# Shaping a minibinder against a Streptomyces phosphopantetheine-binding protein

The target is a phosphopantetheine-binding protein from Streptomyces, or possibly one domain of it. The binder is a helical miniprotein of 90 residues.

Target sequence: MTAAVGPEIAKFLAGSFPNLEIGDDEDLFEGGIANSLFTIQLIMFVEKRFGVQIPNEDLELDNFRTVTAMTKLVERLTQARSDV

Starting binder: SNAVRYAKMALEMQTDHARTYKRRTTNPGILALVKKLFKIIKKGTKIVKKMIKEDKAGDTVALGAHAAEFLSVIQVHDDLAAVVRAKIAQ

The predicted pose of the binder on its target:
């Protein structure tokens, strides 16, 4: 499941922005790719797709700024559940 | 509730971006638009404060109405922010 996290997020972004090539380390906020409304949709997608509820302390811009950052966040949250 | 959680994140994003725009320009016309962005953020903040009270009170009808109003305010902010980004890029 963890190996698929990055590709699934990239697939969601490709569906949302079909005319853009969005790399895994591309800043979604800097160039205006993700506006405030899309950011809400992105957080909802991540929680639903990967079965996680992101704690309030992790709802931070840097965690959603890139595909890589979101991947690391999801992997940490799913691994923390496994360790319990 | 999830509506409050997501609204707080949207306000944080808007604030961070408006501060970034302010740093990237000395143009008085663009700075006037950035000031309008902060005014819109303030309007959104007032709505979220109402949402927090309604969430605690279990008033889901009022919460839903203010969540819809907040999404409308987000759209106004995002439209103006796109204009500001375009002007800074010139």
């Amino acid at each position: 499941m963890t190996a698929a996290v990055g590709p699934e997020i990239a697939k969601f972004l490709a569906g949302s922005f079909p005319n853009l090539e969005i790399g895994d380390d591309e800043d979604l906020f800097e160039g205006g790719i993700a506006n405030s409304l899309f950011t809400i949709q992105l957080i909802m997608f991540v929680e639903k797709r990967f079965g996680v509820q992101i704690p309030n302390e992790d709802l931070e811009l840097d965690n959603f700024r890139t595909v890589t950052a979101m991947t690391k966040l999801v992997e940490r949250l799913t691994q923390a559940r496994s360790d319990v | 509730s999830n509506a409050v959680r997501y609204a707080k994140m949207a306000l944080e994003m808007q604030t961070d971006h408006a501060r970034t725009y302010k740093r990237r320009t000395t143009n008085p016309g663009i700075l006037a638009l950035v000031k309008k962005l902060f005014k819109i953020i303030k309007k959104g903040t007032k709505i979220v404060k109402k949402m927090i009270k309604e969430d605690k009170a279990g008033d889901t009808v009022a919460l839903g109405a203010h969540a819809a109003e907040f999404l409308s305010v987000i759209q106004v902010h995002d439209d103006l922010a796109a204009v500001v980004r375009a002007k800074i890029a010139q």

The site on the target is mostly helical, with adjoining loops. It offers hydrophobic side chains, including F29, L37, I40, I43, M44, L59 and L61, alongside the polar N35 and S36 and the charged E30, E47 and R65. The binder meets this surface with helices 1 and 3.

All structures and binding effects here are computed predictions, so experiments might show something different. Each round changes the best design so far and is judged against it, and every substitution is in the binder.

## Round 1: I74→A

Predicted affinity after I74→A stands above that of the starting design. On helix 3, the isoleucine lies against target S36 and L37. Alanine touches only L37, and the neighboring binder Q75 now reaches that leucine too. A smaller side chain may let the helix settle more comfortably against the target. A74 is carried forward.

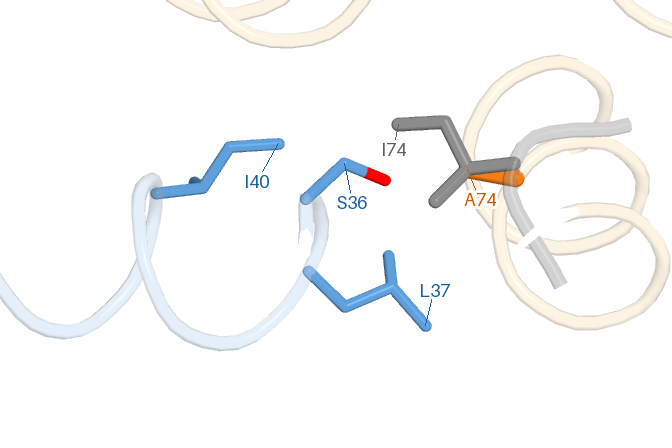
I74→A, with the old side chain in gray, the new one in orange, and target S36, L37 and I40 in blue. Here and below, any dashes link polar atoms that lie close in one sampled model; some don't hold up in repeat predictions, and the text doesn't count them.

## Round 2: M13→L

For binding to the target, M13→L is predicted to be strongly beneficial. The methionine, on helix 1, sits among target F29, N35, S36, T39 and L61. Leucine retains F29, N35 and L61, while binder N2 gains a hydrogen bond to target Q53. Leucine is less flexible and may cost less to hold in place, though the contacts alone do not explain so large a gain. L13 is kept.

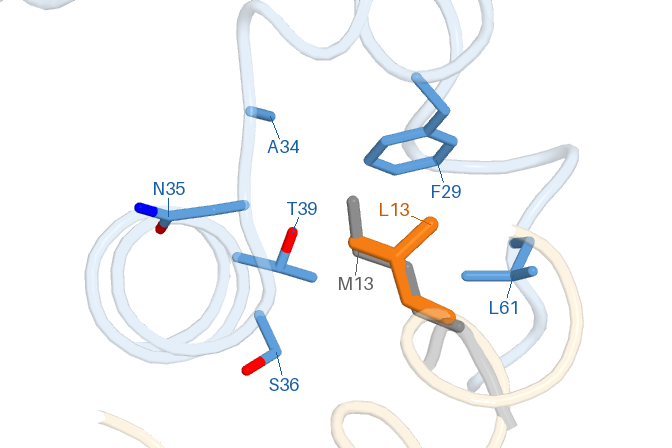
M13→L among target F29, N35, S36, T39 and L61.

## Round 3: L13→V

Modelled binding after L13→V is on par with that of the best design so far. Valine keeps the leucine's partners and adds target S36 and T39. Either branched hydrophobic residue seems to suit this spot, and touching more residues does not by itself improve a design. L13 stays.

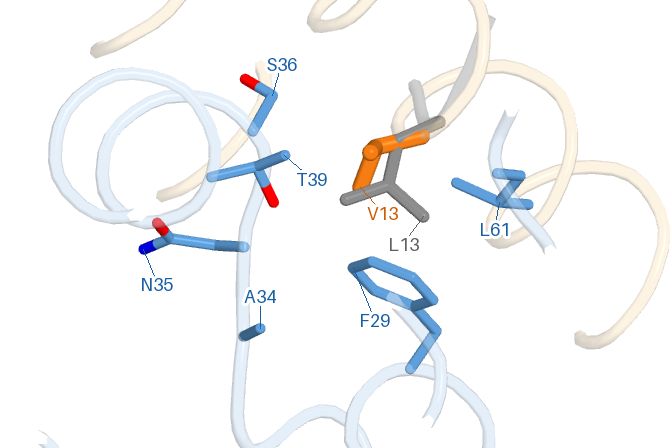
L13→V with target F29, N35, S36, T39 and L61.

## Round 4: D78→Q

Introduced into this binder, D78→Q is a large setback for predicted binding. The aspartate on helix 3 rests against target N35 and S36, hydrogen bonding to the S36 side chain and the backbone of S36 and L37. With glutamine, the binder cannot be placed reliably on the target. A short carboxylate is well suited to accepting bonds from backbone NH groups, an arrangement the longer, neutral amide probably cannot reproduce. D78 stays.

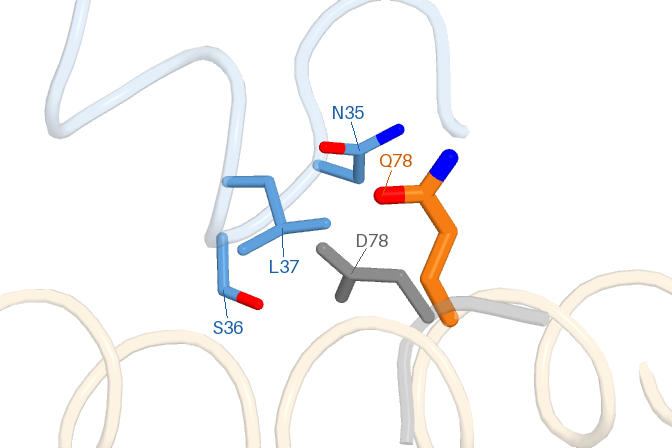
D78→Q beside target N35, S36 and L37.

## Round 5: R24→Q

Computed affinity after R24→Q stands level with that of the best design so far. The helix 1 arginine forms a salt bridge with target E30, whereas glutamine finds no lasting partner. The bond from binder N2 to target Q53 also disappears. Both interactions appear dispensable, perhaps because water competes well for these polar groups. R24 is retained.

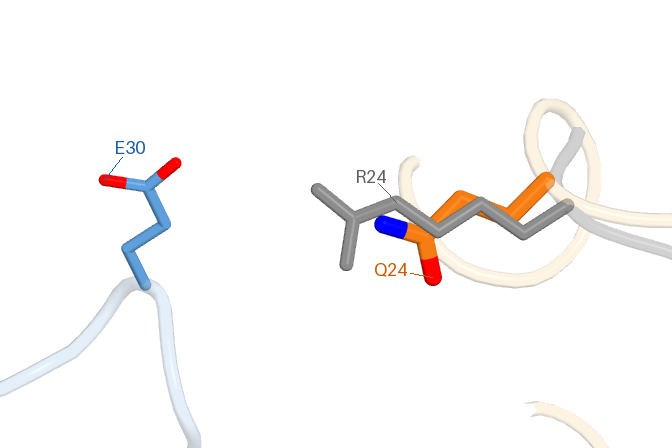
R24→Q and target E30.

## Round 6: A74→Q

For modelled binding, A74→Q is severely detrimental. Alanine sits against target L37, but the glutamine variant yields no trustworthy bound arrangement, so its contacts cannot be read. Together with round 1, this suggests that there is little room at position 74. The alanine remains.

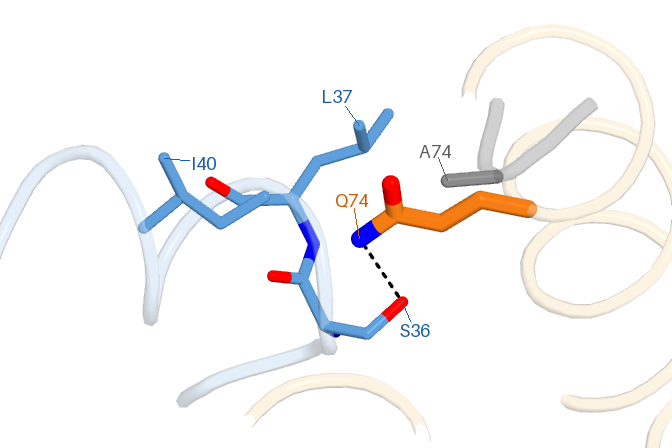
A74→Q near target S36, L37 and I40.

## Round 7: L13→V + D16→Y

Predicted binding after L13→V + D16→Y is better than that of the best design so far. Valine again adds target S36 and T39 to the leucine's contacts, and binder M9 now also meets T39. Binder D16, which pairs with target R65 in the starting design, has no stable contact by this stage. Tyrosine in its place lies against target F29 and L61 and hydrogen bonds to R65.

Because L13→V alone is neutral in the same background, the gain probably comes from the tyrosine, possibly helped by its smaller neighbor. Its ring can cover hydrophobic surface while its hydroxyl serves a polar partner. Both substitutions are carried forward.

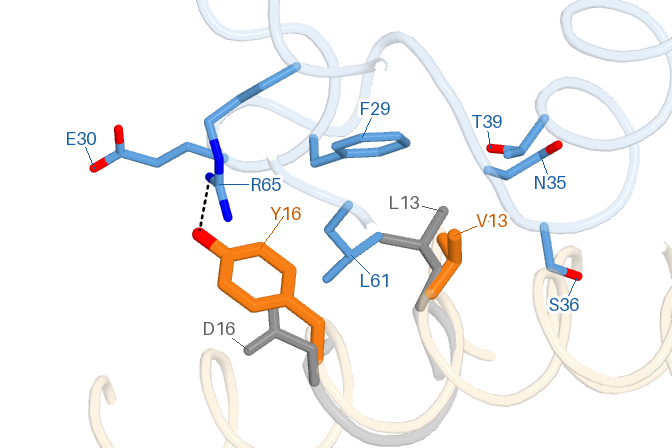
L13→V + D16→Y with target F29, S36, T39, L61 and R65.

## Round 8: Y16→R

In this design, Y16→R is a setback for computed binding. Arginine still touches target L61, but it gives up the contact with F29 and the hydrogen bond to R65, and puts a positive charge close to that target arginine. Binder M9 also loses target T39. Repulsion and poorer packing likely outweigh a new bond from binder R85 to the backbone of target G31. Y16 stays.

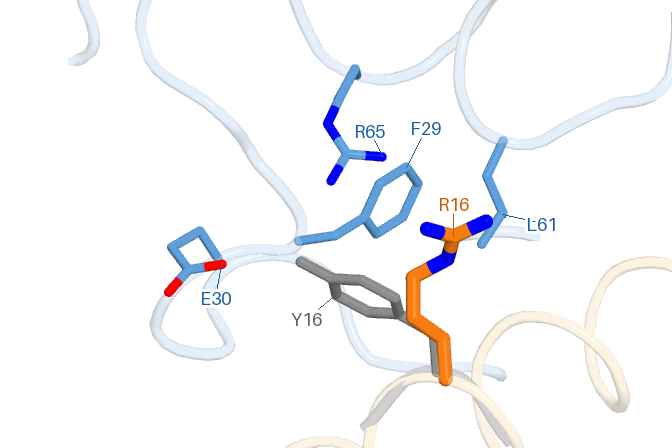
Y16→R with target F29, E30, L61 and R65.

## Round 9: D78→Q

With V13 and Y16 now in the binder, predicted affinity after D78→Q stands far below that of the best design so far. This time the contacts can be read: glutamine touches target N35 and L37 and hydrogen bonds to N35. The aspartate's bonds to target S36 and the S36 and L37 backbone are gone, which supports the idea that they anchor helix 3. D78 is retained.

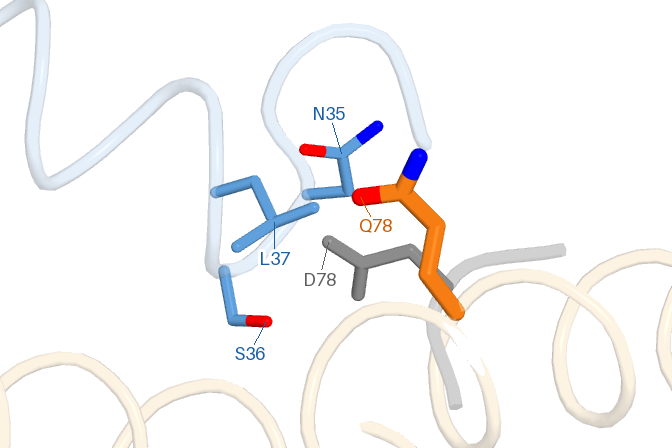
D78→Q with target N35, S36 and L37.

## Round 10: H17→F

For binding to the target, H17→F is expected to be neutral. The helix 1 histidine hydrogen bonds to the backbone of target F29, whereas phenylalanine leans on F29, G32 and N35. Binder E12 gains contact with target E60 and a bond to the L61 backbone. Meanwhile, binder V13 loses target N35 and L61, and binder Y16 loses its bond to target R65. The gains and losses seem to cancel, and H17 stays.

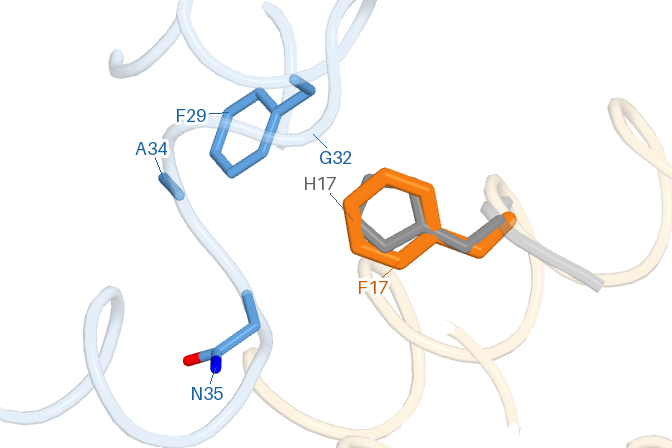
H17→F near target F29, G32, A34 and N35.

## Round 11: Q75→N

Computed binding after Q75→N matches that of the best design so far. Both amides touch target L37 from helix 3, so shortening the side chain by a methylene appears to change little. Q75 remains.

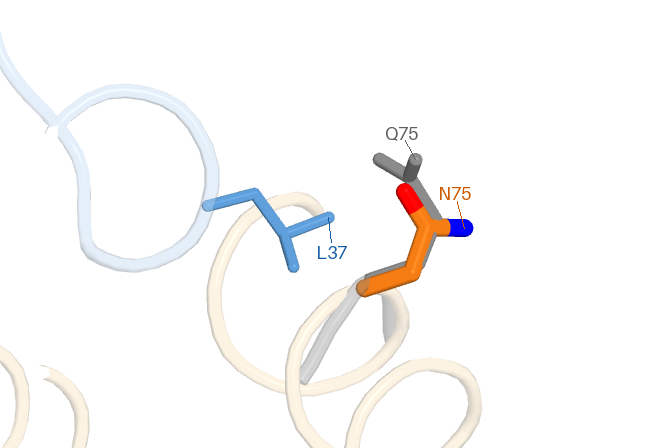
Q75→N beside target L37.

## Round 12: R85→L

Introduced into this binder, R85→L is a neutral change for predicted binding. Arginine, late in helix 3, rests on target G32, while leucine only grazes G31 and G32. Binder R24 picks up a bond to the backbone of target E30. The glycines offer no side chains for leucine to nestle between, and the position looks peripheral. R85 is kept.

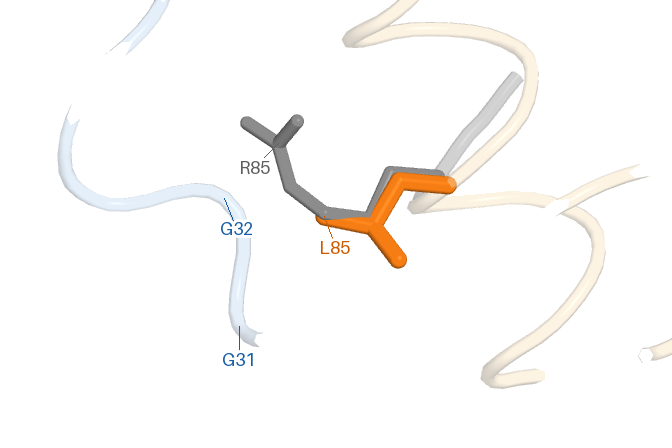
R85→L near target G31 and G32.

## Round 13: A74→Q

Modelled affinity after A74→Q, now alongside binder V13 and Y16, stands below that of the best design so far. Where alanine touches only target L37, glutamine also contacts S36 and hydrogen bonds to its side chain and backbone. However, binder A10 loses target S36, and binder Q75 loses target L37. The larger residue seems to make its bonds at the expense of the surrounding fit. A74 stays.

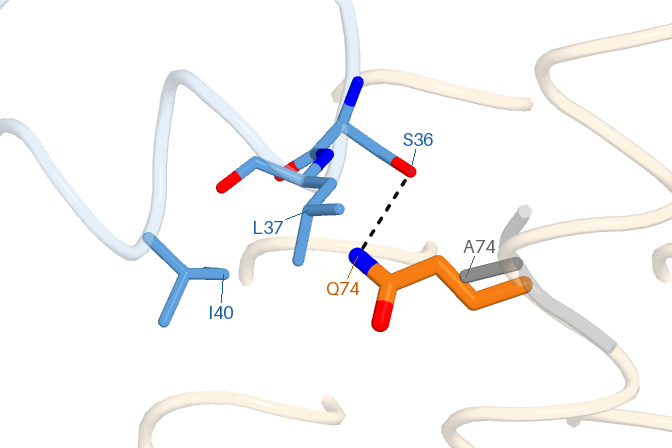
A74→Q with target S36, L37 and I40.

## Round 14: V13→M + R24→N

For predicted binding, V13→M + R24→N is detrimental. Methionine keeps target F29, S36 and L61 but loses N35 and T39, and asparagine abandons the salt bridge to target E30. Binder M9 also parts from target T39, while binder Y16 gains packing against target R65. Rounds 2, 3 and 5 make methionine the likelier cause, but neither substitution is tested alone here. Neither is kept.

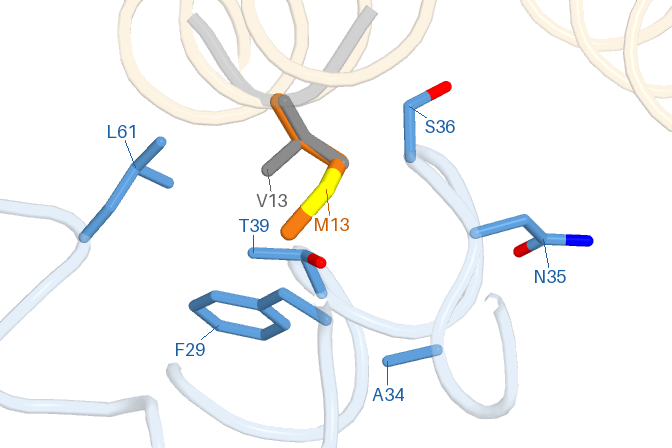
The V13→M substitution with target F29, N35, S36, T39 and L61.

## Round 15: A74→N

Binding after A74→N is predicted to be worse than that of the best design so far. Asparagine trades the contact with target L37 for packing and a hydrogen bond at S36. Binder Q75 loses target L37, and binder V13 loses target N35. Even this shorter amide appears to disturb the fit more than its hydrogen bond repays. A74 remains.

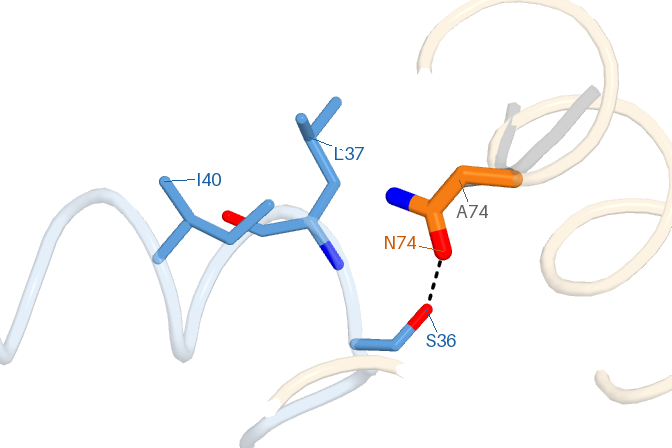
A74→N beside target S36, L37 and I40.

## Round 16: N2→M

At the start of helix 1, N2→M is a neutral change for computed binding. Asparagine hydrogen bonds to target Q53, and methionine makes no persistent contact. As in round 5, losing this bond carries no evident cost. N2 stays.

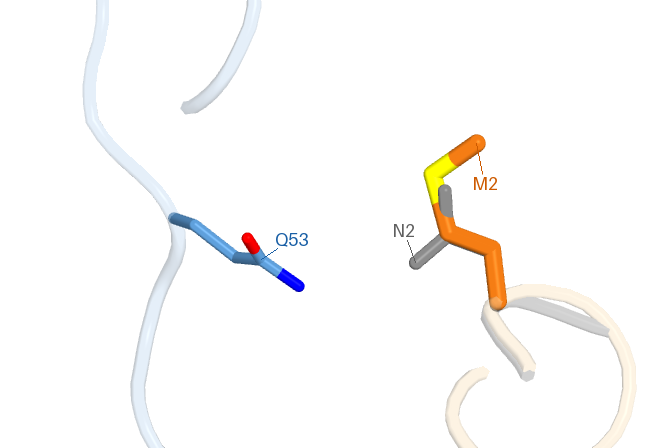
N2→M and target Q53.

## Round 17: M9→Y

Predicted affinity after M9→Y falls below that of the best design so far. The helix 1 methionine lies among target T39, I43, L59, E60 and L61. Tyrosine keeps these and adds F64, and binder R85 gains packing and a backbone bond at target G31. Binder V13, however, loses target L61. The rigid ring may crowd a space that flexible methionine fills easily, or its hydroxyl may be poorly accommodated. M9 is retained.

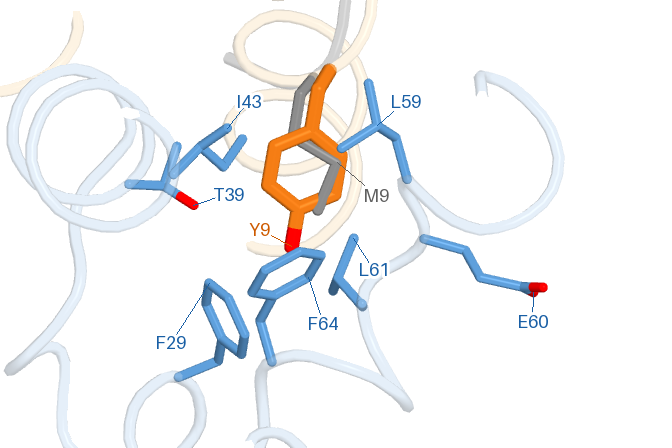
M9→Y among target T39, I43, L59, E60, L61 and F64.

## The best design

The best design overall comes from round 7. It differs from the start by M13→V + D16→Y + I74→A and is predicted to bind far better.

Final binder: SNAVRYAKMALEVQTYHARTYKRRTTNPGILALVKKLFKIIKKGTKIVKKMIKEDKAGDTVALGAHAAEFLSVAQVHDDLAAVVRAKIAQ

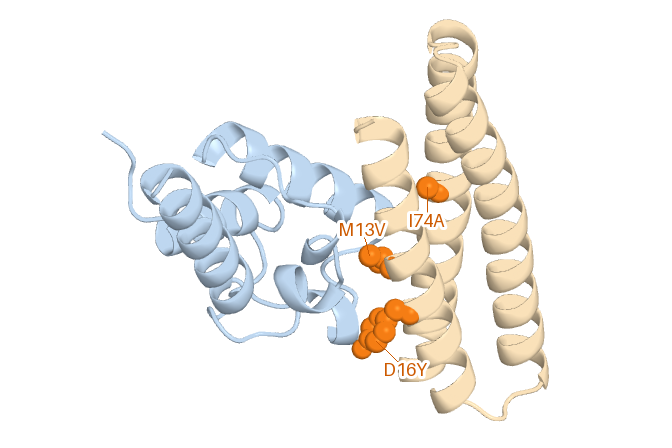
The final complex, with the target in pale blue, the binder in pale orange and the side chains that differ from the start as orange spheres.

## What this target wants from a binder

On helix 1, the predictions favor hydrophobic side chains sized to the surface around target F29, I43 and L61. That means methionine over tyrosine at binder position 9, valine or leucine over methionine at 13, and tyrosine at 16, where it can also bond to target R65. Binder R5 and Y6 engage target E47, binder Y6 and A10 cover target I40, and binder Q14 bonds to target S36. These residues are never varied, so their importance is untested.

On helix 3, the predictions favor aspartate at 78, bonded to the backbone of target S36 and L37, and a small alanine at 74. Binder positions 2, 17, 24, 75 and 85 each tolerate the substitution tried there alone.

The changes to avoid, by these predictions, are glutamine at 78, larger side chains at 74, tyrosine at 9, methionine at 13, and a positive charge at 16 beside target R65. A new hydrogen bond or extra contact is worth judging by what happens to the packing around it.